A helical minibinder against a molybdopterin synthase sulfur carrier subunit

A phenylalanine projecting from a β-strand is the most distinctive residue of the site considered here. It belongs to the target, the molybdopterin synthase sulfur carrier subunit from Verrucomicrobiota, which is paired with a 66-residue minibinder.

Target sequence: MQITILYFAQLAELAGKTEEQRHVDSSSVEQLYHSLKEDYTFPHSFDAIQVAINHELTPEGRPLQDGDTLTFLPPMTGG

Starting binder sequence: SEAEKMRRIIRKMLSILKAVREDGKPEKYLEELRELKEEAEEELPPYFPDFKPALDTLEIFIRAKQ

The predicted pose of the binder on its target:
Amino acid sequence: MQITILYFAQLAELAGKTEEQRHVDSSSVEQLYHSLKEDYTFPHSFDAIQVAINHELTPEGRPLQDGDTLTFLPPMTGG
Amino acid sequence: SEAEKMRRIIRKMLSILKAVREDGKPEKYLEELRELKEEAEEELPPYFPDFKPALDTLEIFIRAKQ
Repeated sequence: MQITILYFAQLAELAGKTEEQRHVDSSSVEQLYHSLKEDYTFPHSFDAIQVAINHELTPEGRPLQDGDTLTFLPPMTGG
Repeated sequence: SEAEKMRRIIRKMLSILKAVREDGKPEKYLEELRELKEEAEEELPPYFPDFKPALDTLEIFIRAKQ
């Protein structure tokens, strides 16, 4: 399936881009994030980042569908 | 609560992102982004350093559509 990925803040800096498209064989957001974390050396665990699918925050996540837009934001922790 | 304020600001950011990507009306969203930056700084001052880079990324998305 083909997924559009948007990166915010530090994640965009580390990826060197704000947007890319990827072909993925799994519908798992977590598996996709782990692959991206390895590729770009993201420092955050999946539990710490925030995820939106089609511009709606999805804290529990859901299986990805072909053509979904997936947004990753780093944690907003303050302090 | 701070969590509710944080979710509200993030949802507003995502709403702007959706509108820019779907409607193609980027110029009016720069003003909405400016207002959202002020809201984030006023309502969540300790968290604003984390929000500012995300809001700056949203500005990149808005300007890319112009």

All structures, and the effect of every replacement, come from computational prediction rather than measurement.

In the starting complex, this phenylalanine, target F8, is surrounded by M13 and L17 from the binder's first helix and T57 and F61 from its third. The first helix also covers the target's L6, A52, H55 and L57, and forms a salt bridge from binder R21 to target E19. The third helix meets the target loop M76–G78 through Y47, D50 and F51. Each design is made from, and compared with, the best one so far, called the working design.

(1) I10T+L17E+P53H is predicted to be strongly deleterious. Binder T10 still touches target L57, E17 hydrogen-bonds to target H55, and H53 hydrogen-bonds to target E13. However, a carboxylate now lies against the target's nonpolar L6 and F8, and binder F61 loses its packing on L6, F8 and T18. The new polar bonds may be poor compensation for disturbing this hydrophobic patch, though no single replacement can be blamed.

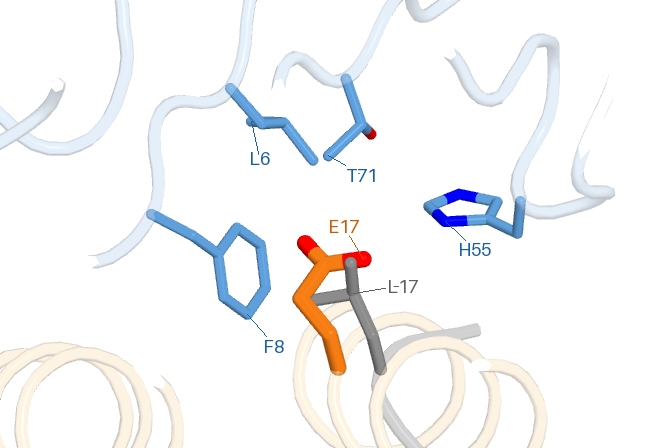
L17E beside target L6, F8, H55 and T71, with the old side chain in gray, the new one in orange and target residues in blue. Here and below, any dashes link polar atoms that lie close in one sampled model; the text goes by what most predictions agree on, which may be fewer bonds.

(2) P46G is predicted to be neutral. The proline, in the third helix, only grazes target G78 and G79, whereas glycine forms a backbone hydrogen bond with G79. A bond to a presumably mobile chain end may be worth little, and the proline stays.

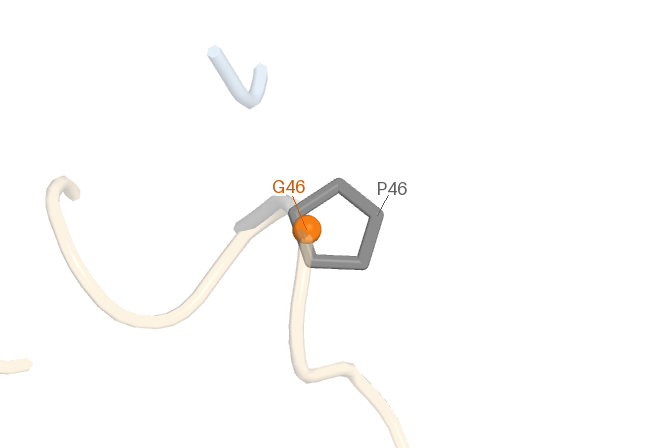
P46G, with no target residue near enough to be drawn.

(3) A19D leaves computed binding essentially unchanged and is not kept. Although position 19 belongs to the first helix, neither side chain makes steady contact with the target, which probably explains why a charge is accommodated.

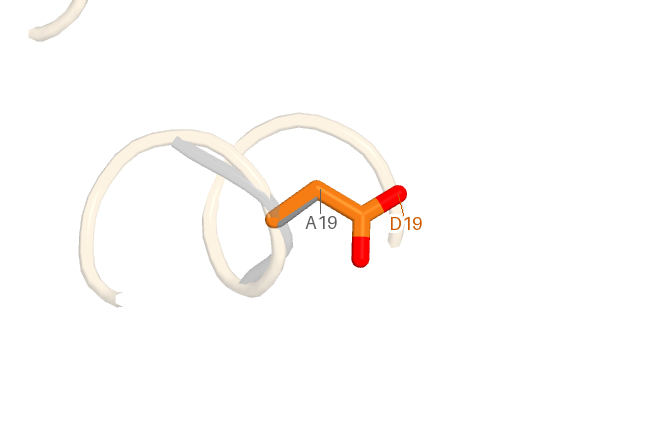
The binder around A19D.

(4) R11K is predicted to be tolerated, without advantage. Both long, positive side chains only brush target L57 from the first helix, so the interface changes little.

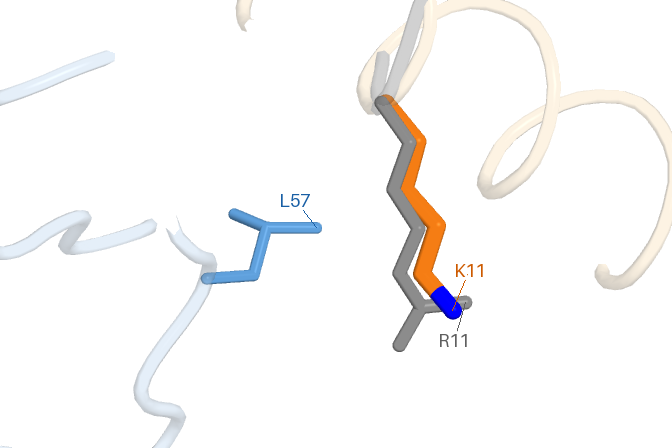
R11K near target L57.

(5) With R11T, computed binding again holds level. Threonine is short and uncharged, yet keeps the same marginal contact with target L57. Together with the lysine result, this suggests that neither length nor charge matters much here. The working design retains arginine.

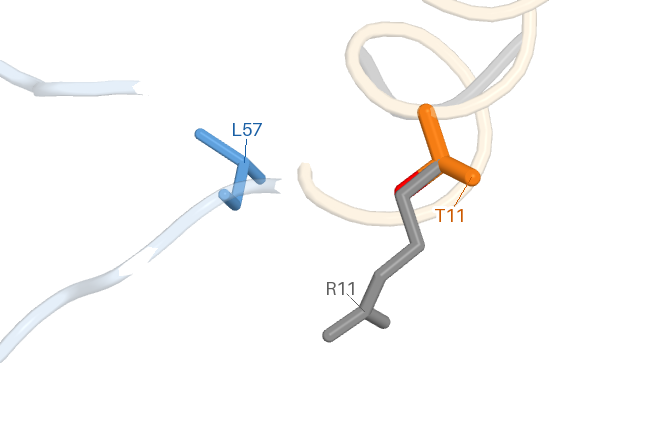
R11T alongside target L57.

(6) L58Q is predicted to be severely damaging. The leucine, in the third helix, scarcely reaches target F8, yet with glutamine the binder can no longer be placed reliably on the target. So slight a contact does not explain the loss. Leucine may instead support the packing between the binder's helices, a role that a polar amide would fill poorly.

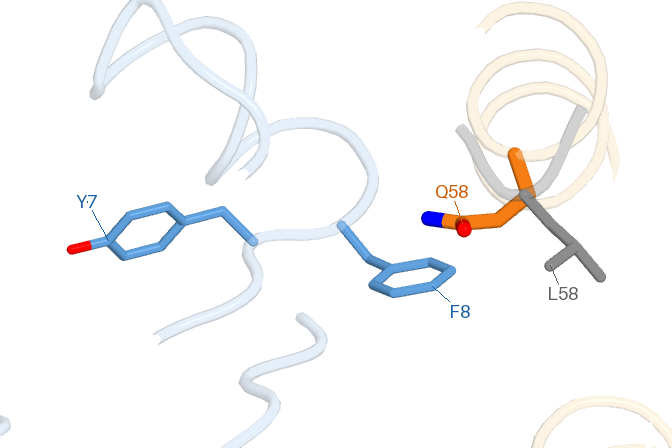
L58Q overlaid on the working design's pose, with target Y7 and F8.

(7) Computed binding goes down sharply with L14N+T57N+F61Y, and no dependable complex emerges. In the working design, L14 lies against target A52, H55 and L57, while T57 and F61 flank target F8 and T57 hydrogen-bonds to the backbone of target A9. All three replacements add polarity, which plausibly weakens the packing of both helices at once.

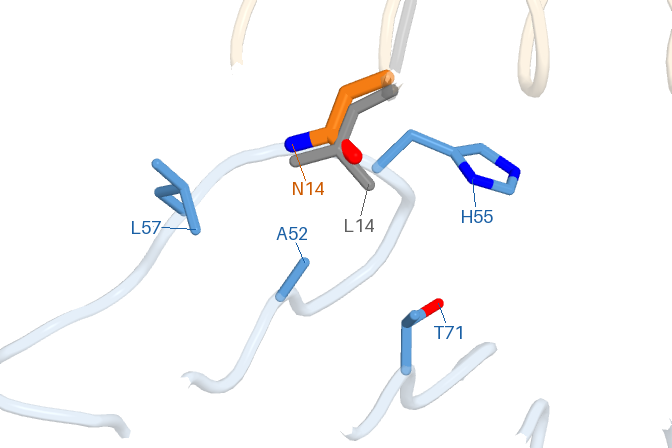
L14N superimposed on the earlier pose, among target A52, H55, L57 and T71.

(8) I10H+M13L+A54Y is predicted to be highly deleterious. Binder position 10 shifts from target L57 to L73, and L13 stays on target F8. Where alanine made only glancing contact, Y54 presses against target F8, A9, L73, P74 and M76 and hydrogen-bonds to the P74 backbone. These added contacts do not account for the decline, which may reflect crowding by the ring or the loss of a nonpolar side chain at position 10.

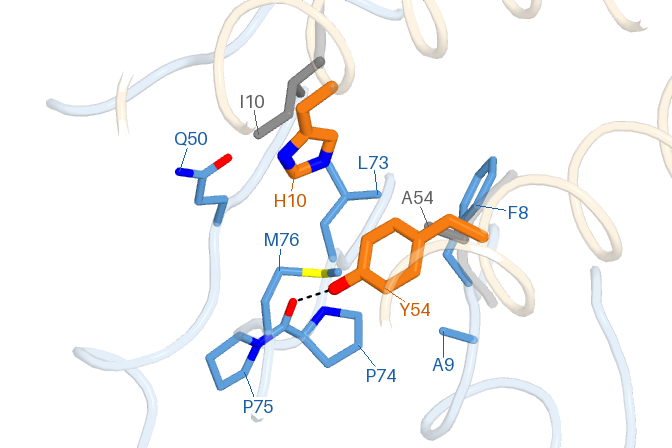
A54Y and I10H with target residues including F8, A9, L73, P74 and M76.

(9) L14F+D50L+L58M brings a large fall in computed binding and leaves the binder's placement uncertain. Binder D50 had hydrogen-bonded to the backbone of target T77 and G78, which a leucine side chain cannot do. Phenylalanine may also be too bulky for the space by target A52, H55 and L57, and methionine alters the apparently sensitive position 58. These effects cannot be separated.

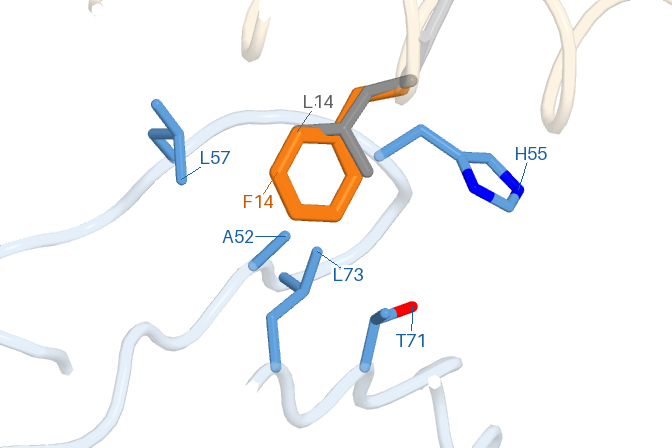
L14F laid over the earlier pose, with target A52, H55, L57, T71 and L73.

(10) For I10M+L14N+P46T, the prediction is severe damage, with no trustworthy binding mode. Binder I10 and L14 had jointly covered target L57, while P46 sat at the margin. Since position 46 accepts at least glycine, suspicion falls more on the first helix, particularly on the polar asparagine.

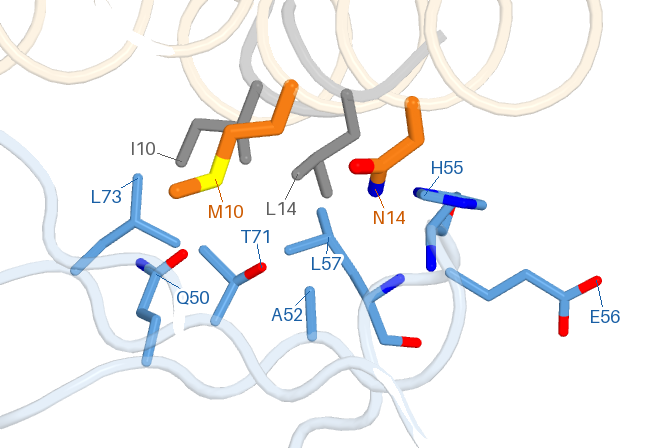
L14N and I10M facing target residues including Q50, A52, H55 and L57.

(11) R21K+A54Y+T57F sends computed binding far down, and the new contacts cannot be assigned with confidence. Binder R21 had rested on target L6 and paired with E19, and lysine keeps its charge with less reach. In the third helix, two aromatic rings replace small residues near target F8 and A9, removing the threonine hydroxyl and possibly overfilling the space.

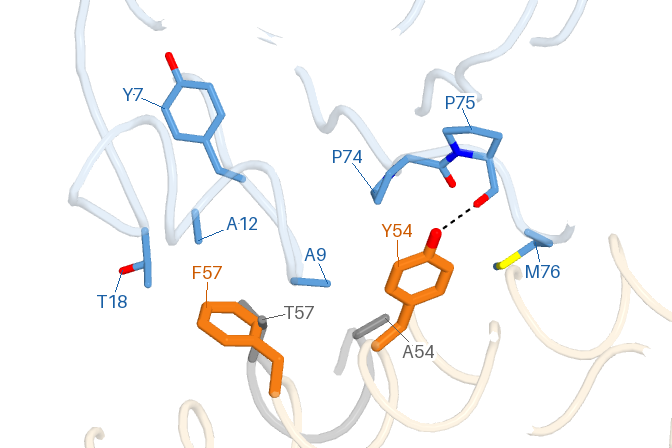
A54Y and T57F with target Y7, A9, A12, T18 and P74–M76.

(12) E22Y is neutral in the prediction and is not adopted. Neither glutamate nor tyrosine engages the target steadily from this first-helix position, so the added aromatic surface apparently goes unused.

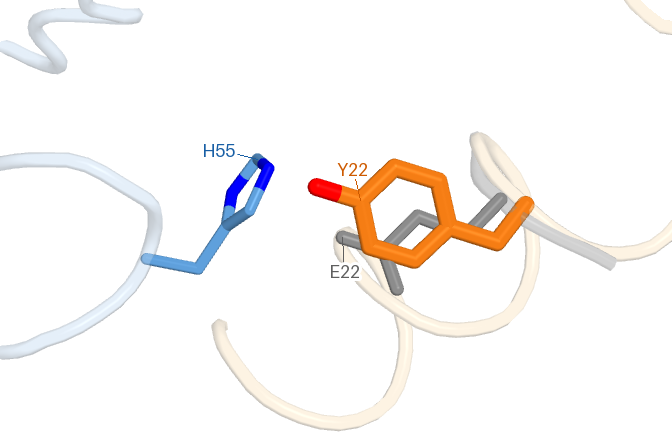
E22Y with target H55.

(13) M6K+I10A+L14V is predicted to be very damaging. Binder position 6 exchanges a faint contact with target M76 for packing on G78, while binder D50 loses its hydrogen bond to the G78 backbone. A10 hardly reaches target L57, and V14 keeps H55 and L57 but gives up A52. The shorter side chains seem to leave this patch underfilled, although the change at the loop may contribute.

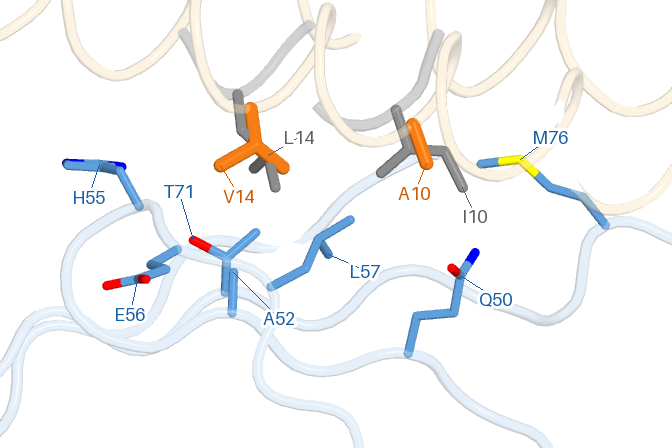
L14V and I10A with target residues including A52, H55, L57 and M76.

(14) Computed binding drops steeply with M13Y+L14D+L17S, which yields no well-defined complex. The original residues form a continuous nonpolar face of the first helix, spanning target L6, F8, A52, H55 and L57. A larger ring, a charge and a small hydroxyl group together probably break up that face.

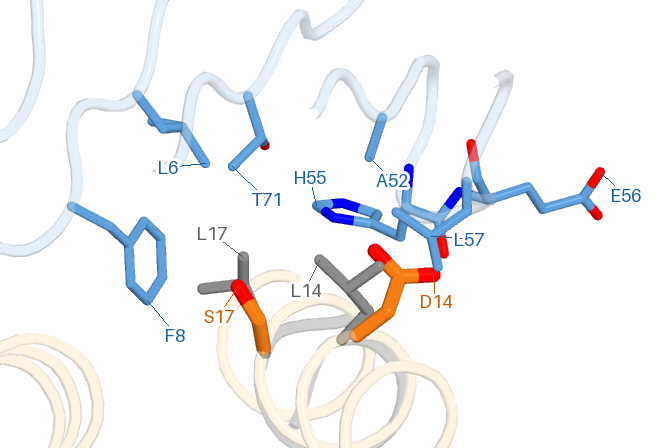
L14D and L17S set on the earlier pose, near target L6, F8, A52, H55 and L57.

(15) Y29G is predicted to be strongly beneficial and enters the working design. Position 29 lies in the second helix, and neither tyrosine nor glycine has a steady target contact, so the contacts do not explain the gain. Glycine usually destabilizes helices, but removing the ring might let this bundle settle into a more suitable arrangement.

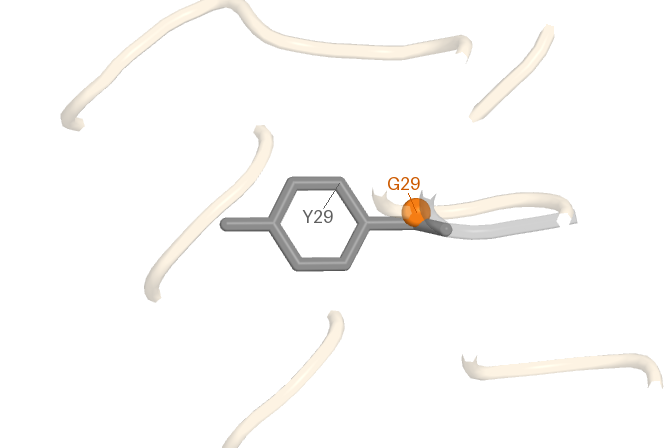
The binder around Y29G, with no target residue in range.

(16) With P53A+A54L+F61M, computed binding goes up, and all three replacements are carried forward. Binder A53 keeps proline's contact with target A9, L54 packs against target F8 and M76, which alanine only skimmed, and M61 retains F8 and T18 while releasing L6. Elsewhere, binder M13 gains target L73, D50 gains hydrogen bonds to target T77, and I10 loses a contact with target M76. Leucine may fill a nonpolar gap and alanine may suit the helix, but their contributions are not isolated.

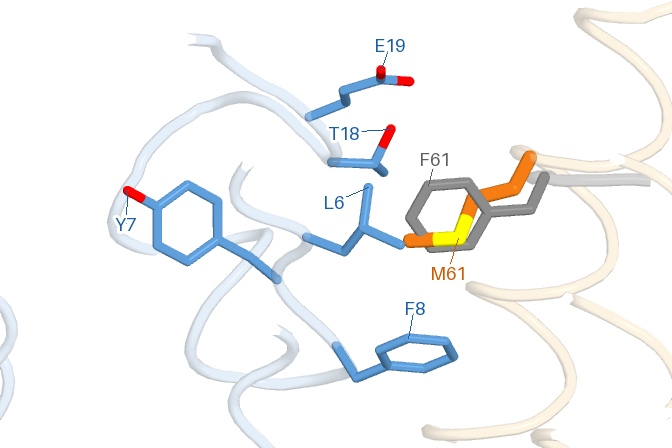
F61M beside target L6, Y7, F8, T18 and E19.

(17) K18H+D50E+F51Y is predicted to be deleterious and is not retained. Binder H18 still meets target H55, and Y51 still meets target M76. E50 keeps the hydrogen bonds to target T77 but loses the one to the G78 backbone. Meanwhile, binder M6 gains contact with G78 and M13 loses target L73. The longer glutamate may fit the loop less well than aspartate, although the other replacements could share the cost.

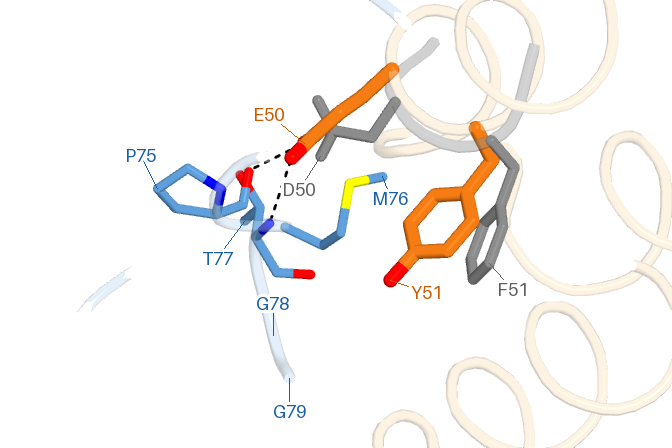
D50E and F51Y along target P75–G79.

(18) I10Q+K18L+L54K lowers computed binding greatly, leaving no credible docked arrangement. The replaced residues had contacted target L57, H55 and the F8–M76 pair, respectively. Lysine at position 54 would bring a charge between two nonpolar side chains, and glutamine would set an amide against L57, either of which could be costly.

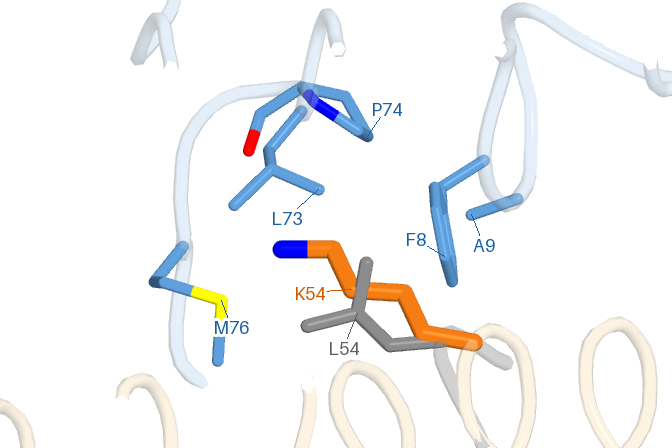
L54K mapped onto the working design's pose, with target F8, A9, L73, P74 and M76.

(19) K37R makes no appreciable difference to computed binding, and lysine stays. The exchange preserves a positive charge on the second helix, where neither residue has a lasting contact with the target.

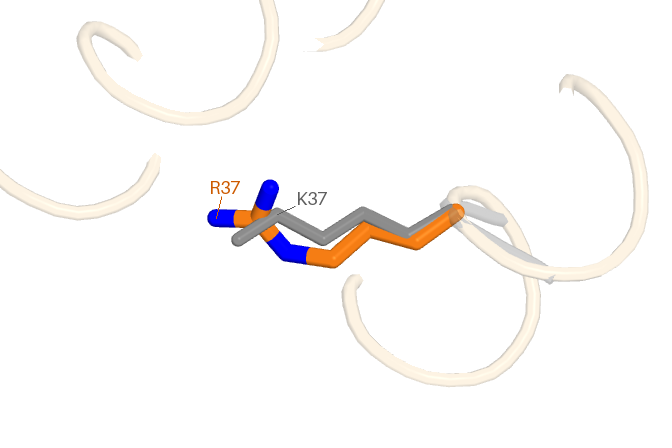
The binder around K37R.

The best design overall is that of paragraph 16, which carries Y29G+P53A+A54L+F61M. Its interface is predicted with confidence, and its computed binding is far above that of the starting design.

Final binder sequence: SEAEKMRRIIRKMLSILKAVREDGKPEKGLEELRELKEEAEEELPPYFPDFKALLDTLEIMIRAKQ

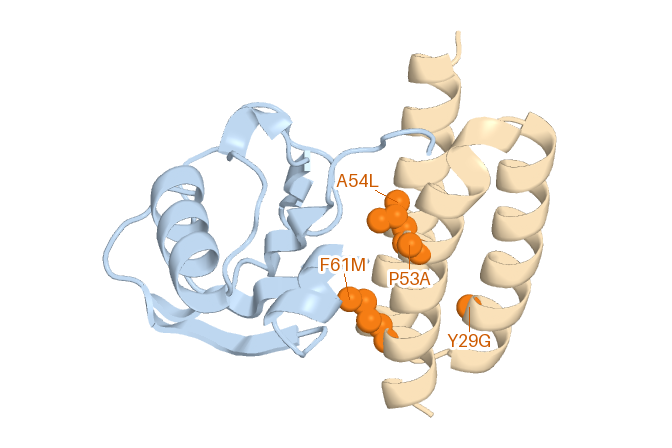
The final complex, with the target in pale blue, the binder in pale orange and the side chains that differ from the start as orange spheres.

Taken together, the predictions favor a closely fitted nonpolar surface around target F8, supplied by binder M13, L17, L54, T57 and M61, with I10 and L14 extending it over target L57. Medium-sized aliphatic side chains appear to suit positions 10, 14, 17 and 54, although that evidence comes from combined replacements. At the edges, the favored design keeps K18 against target H55, R21 paired with target E19, and T57 bonded to the backbone of target A9. It holds the target's M76–G78 loop with a short aspartate at position 50 and aromatic residues at 47 and 51.

The predictions also favor glycine over tyrosine at binder position 29 and leucine over glutamine at 58, both large effects despite little or no target contact. Positions 11, 19, 22, 37 and 46 tolerate the single replacements examined, without gain. The computed results argue against combinations that put polar or charged residues on the nonpolar face, shorten positions 10 and 14, or introduce aromatic rings at 14, 54 or 57, even where these add contacts or hydrogen bonds.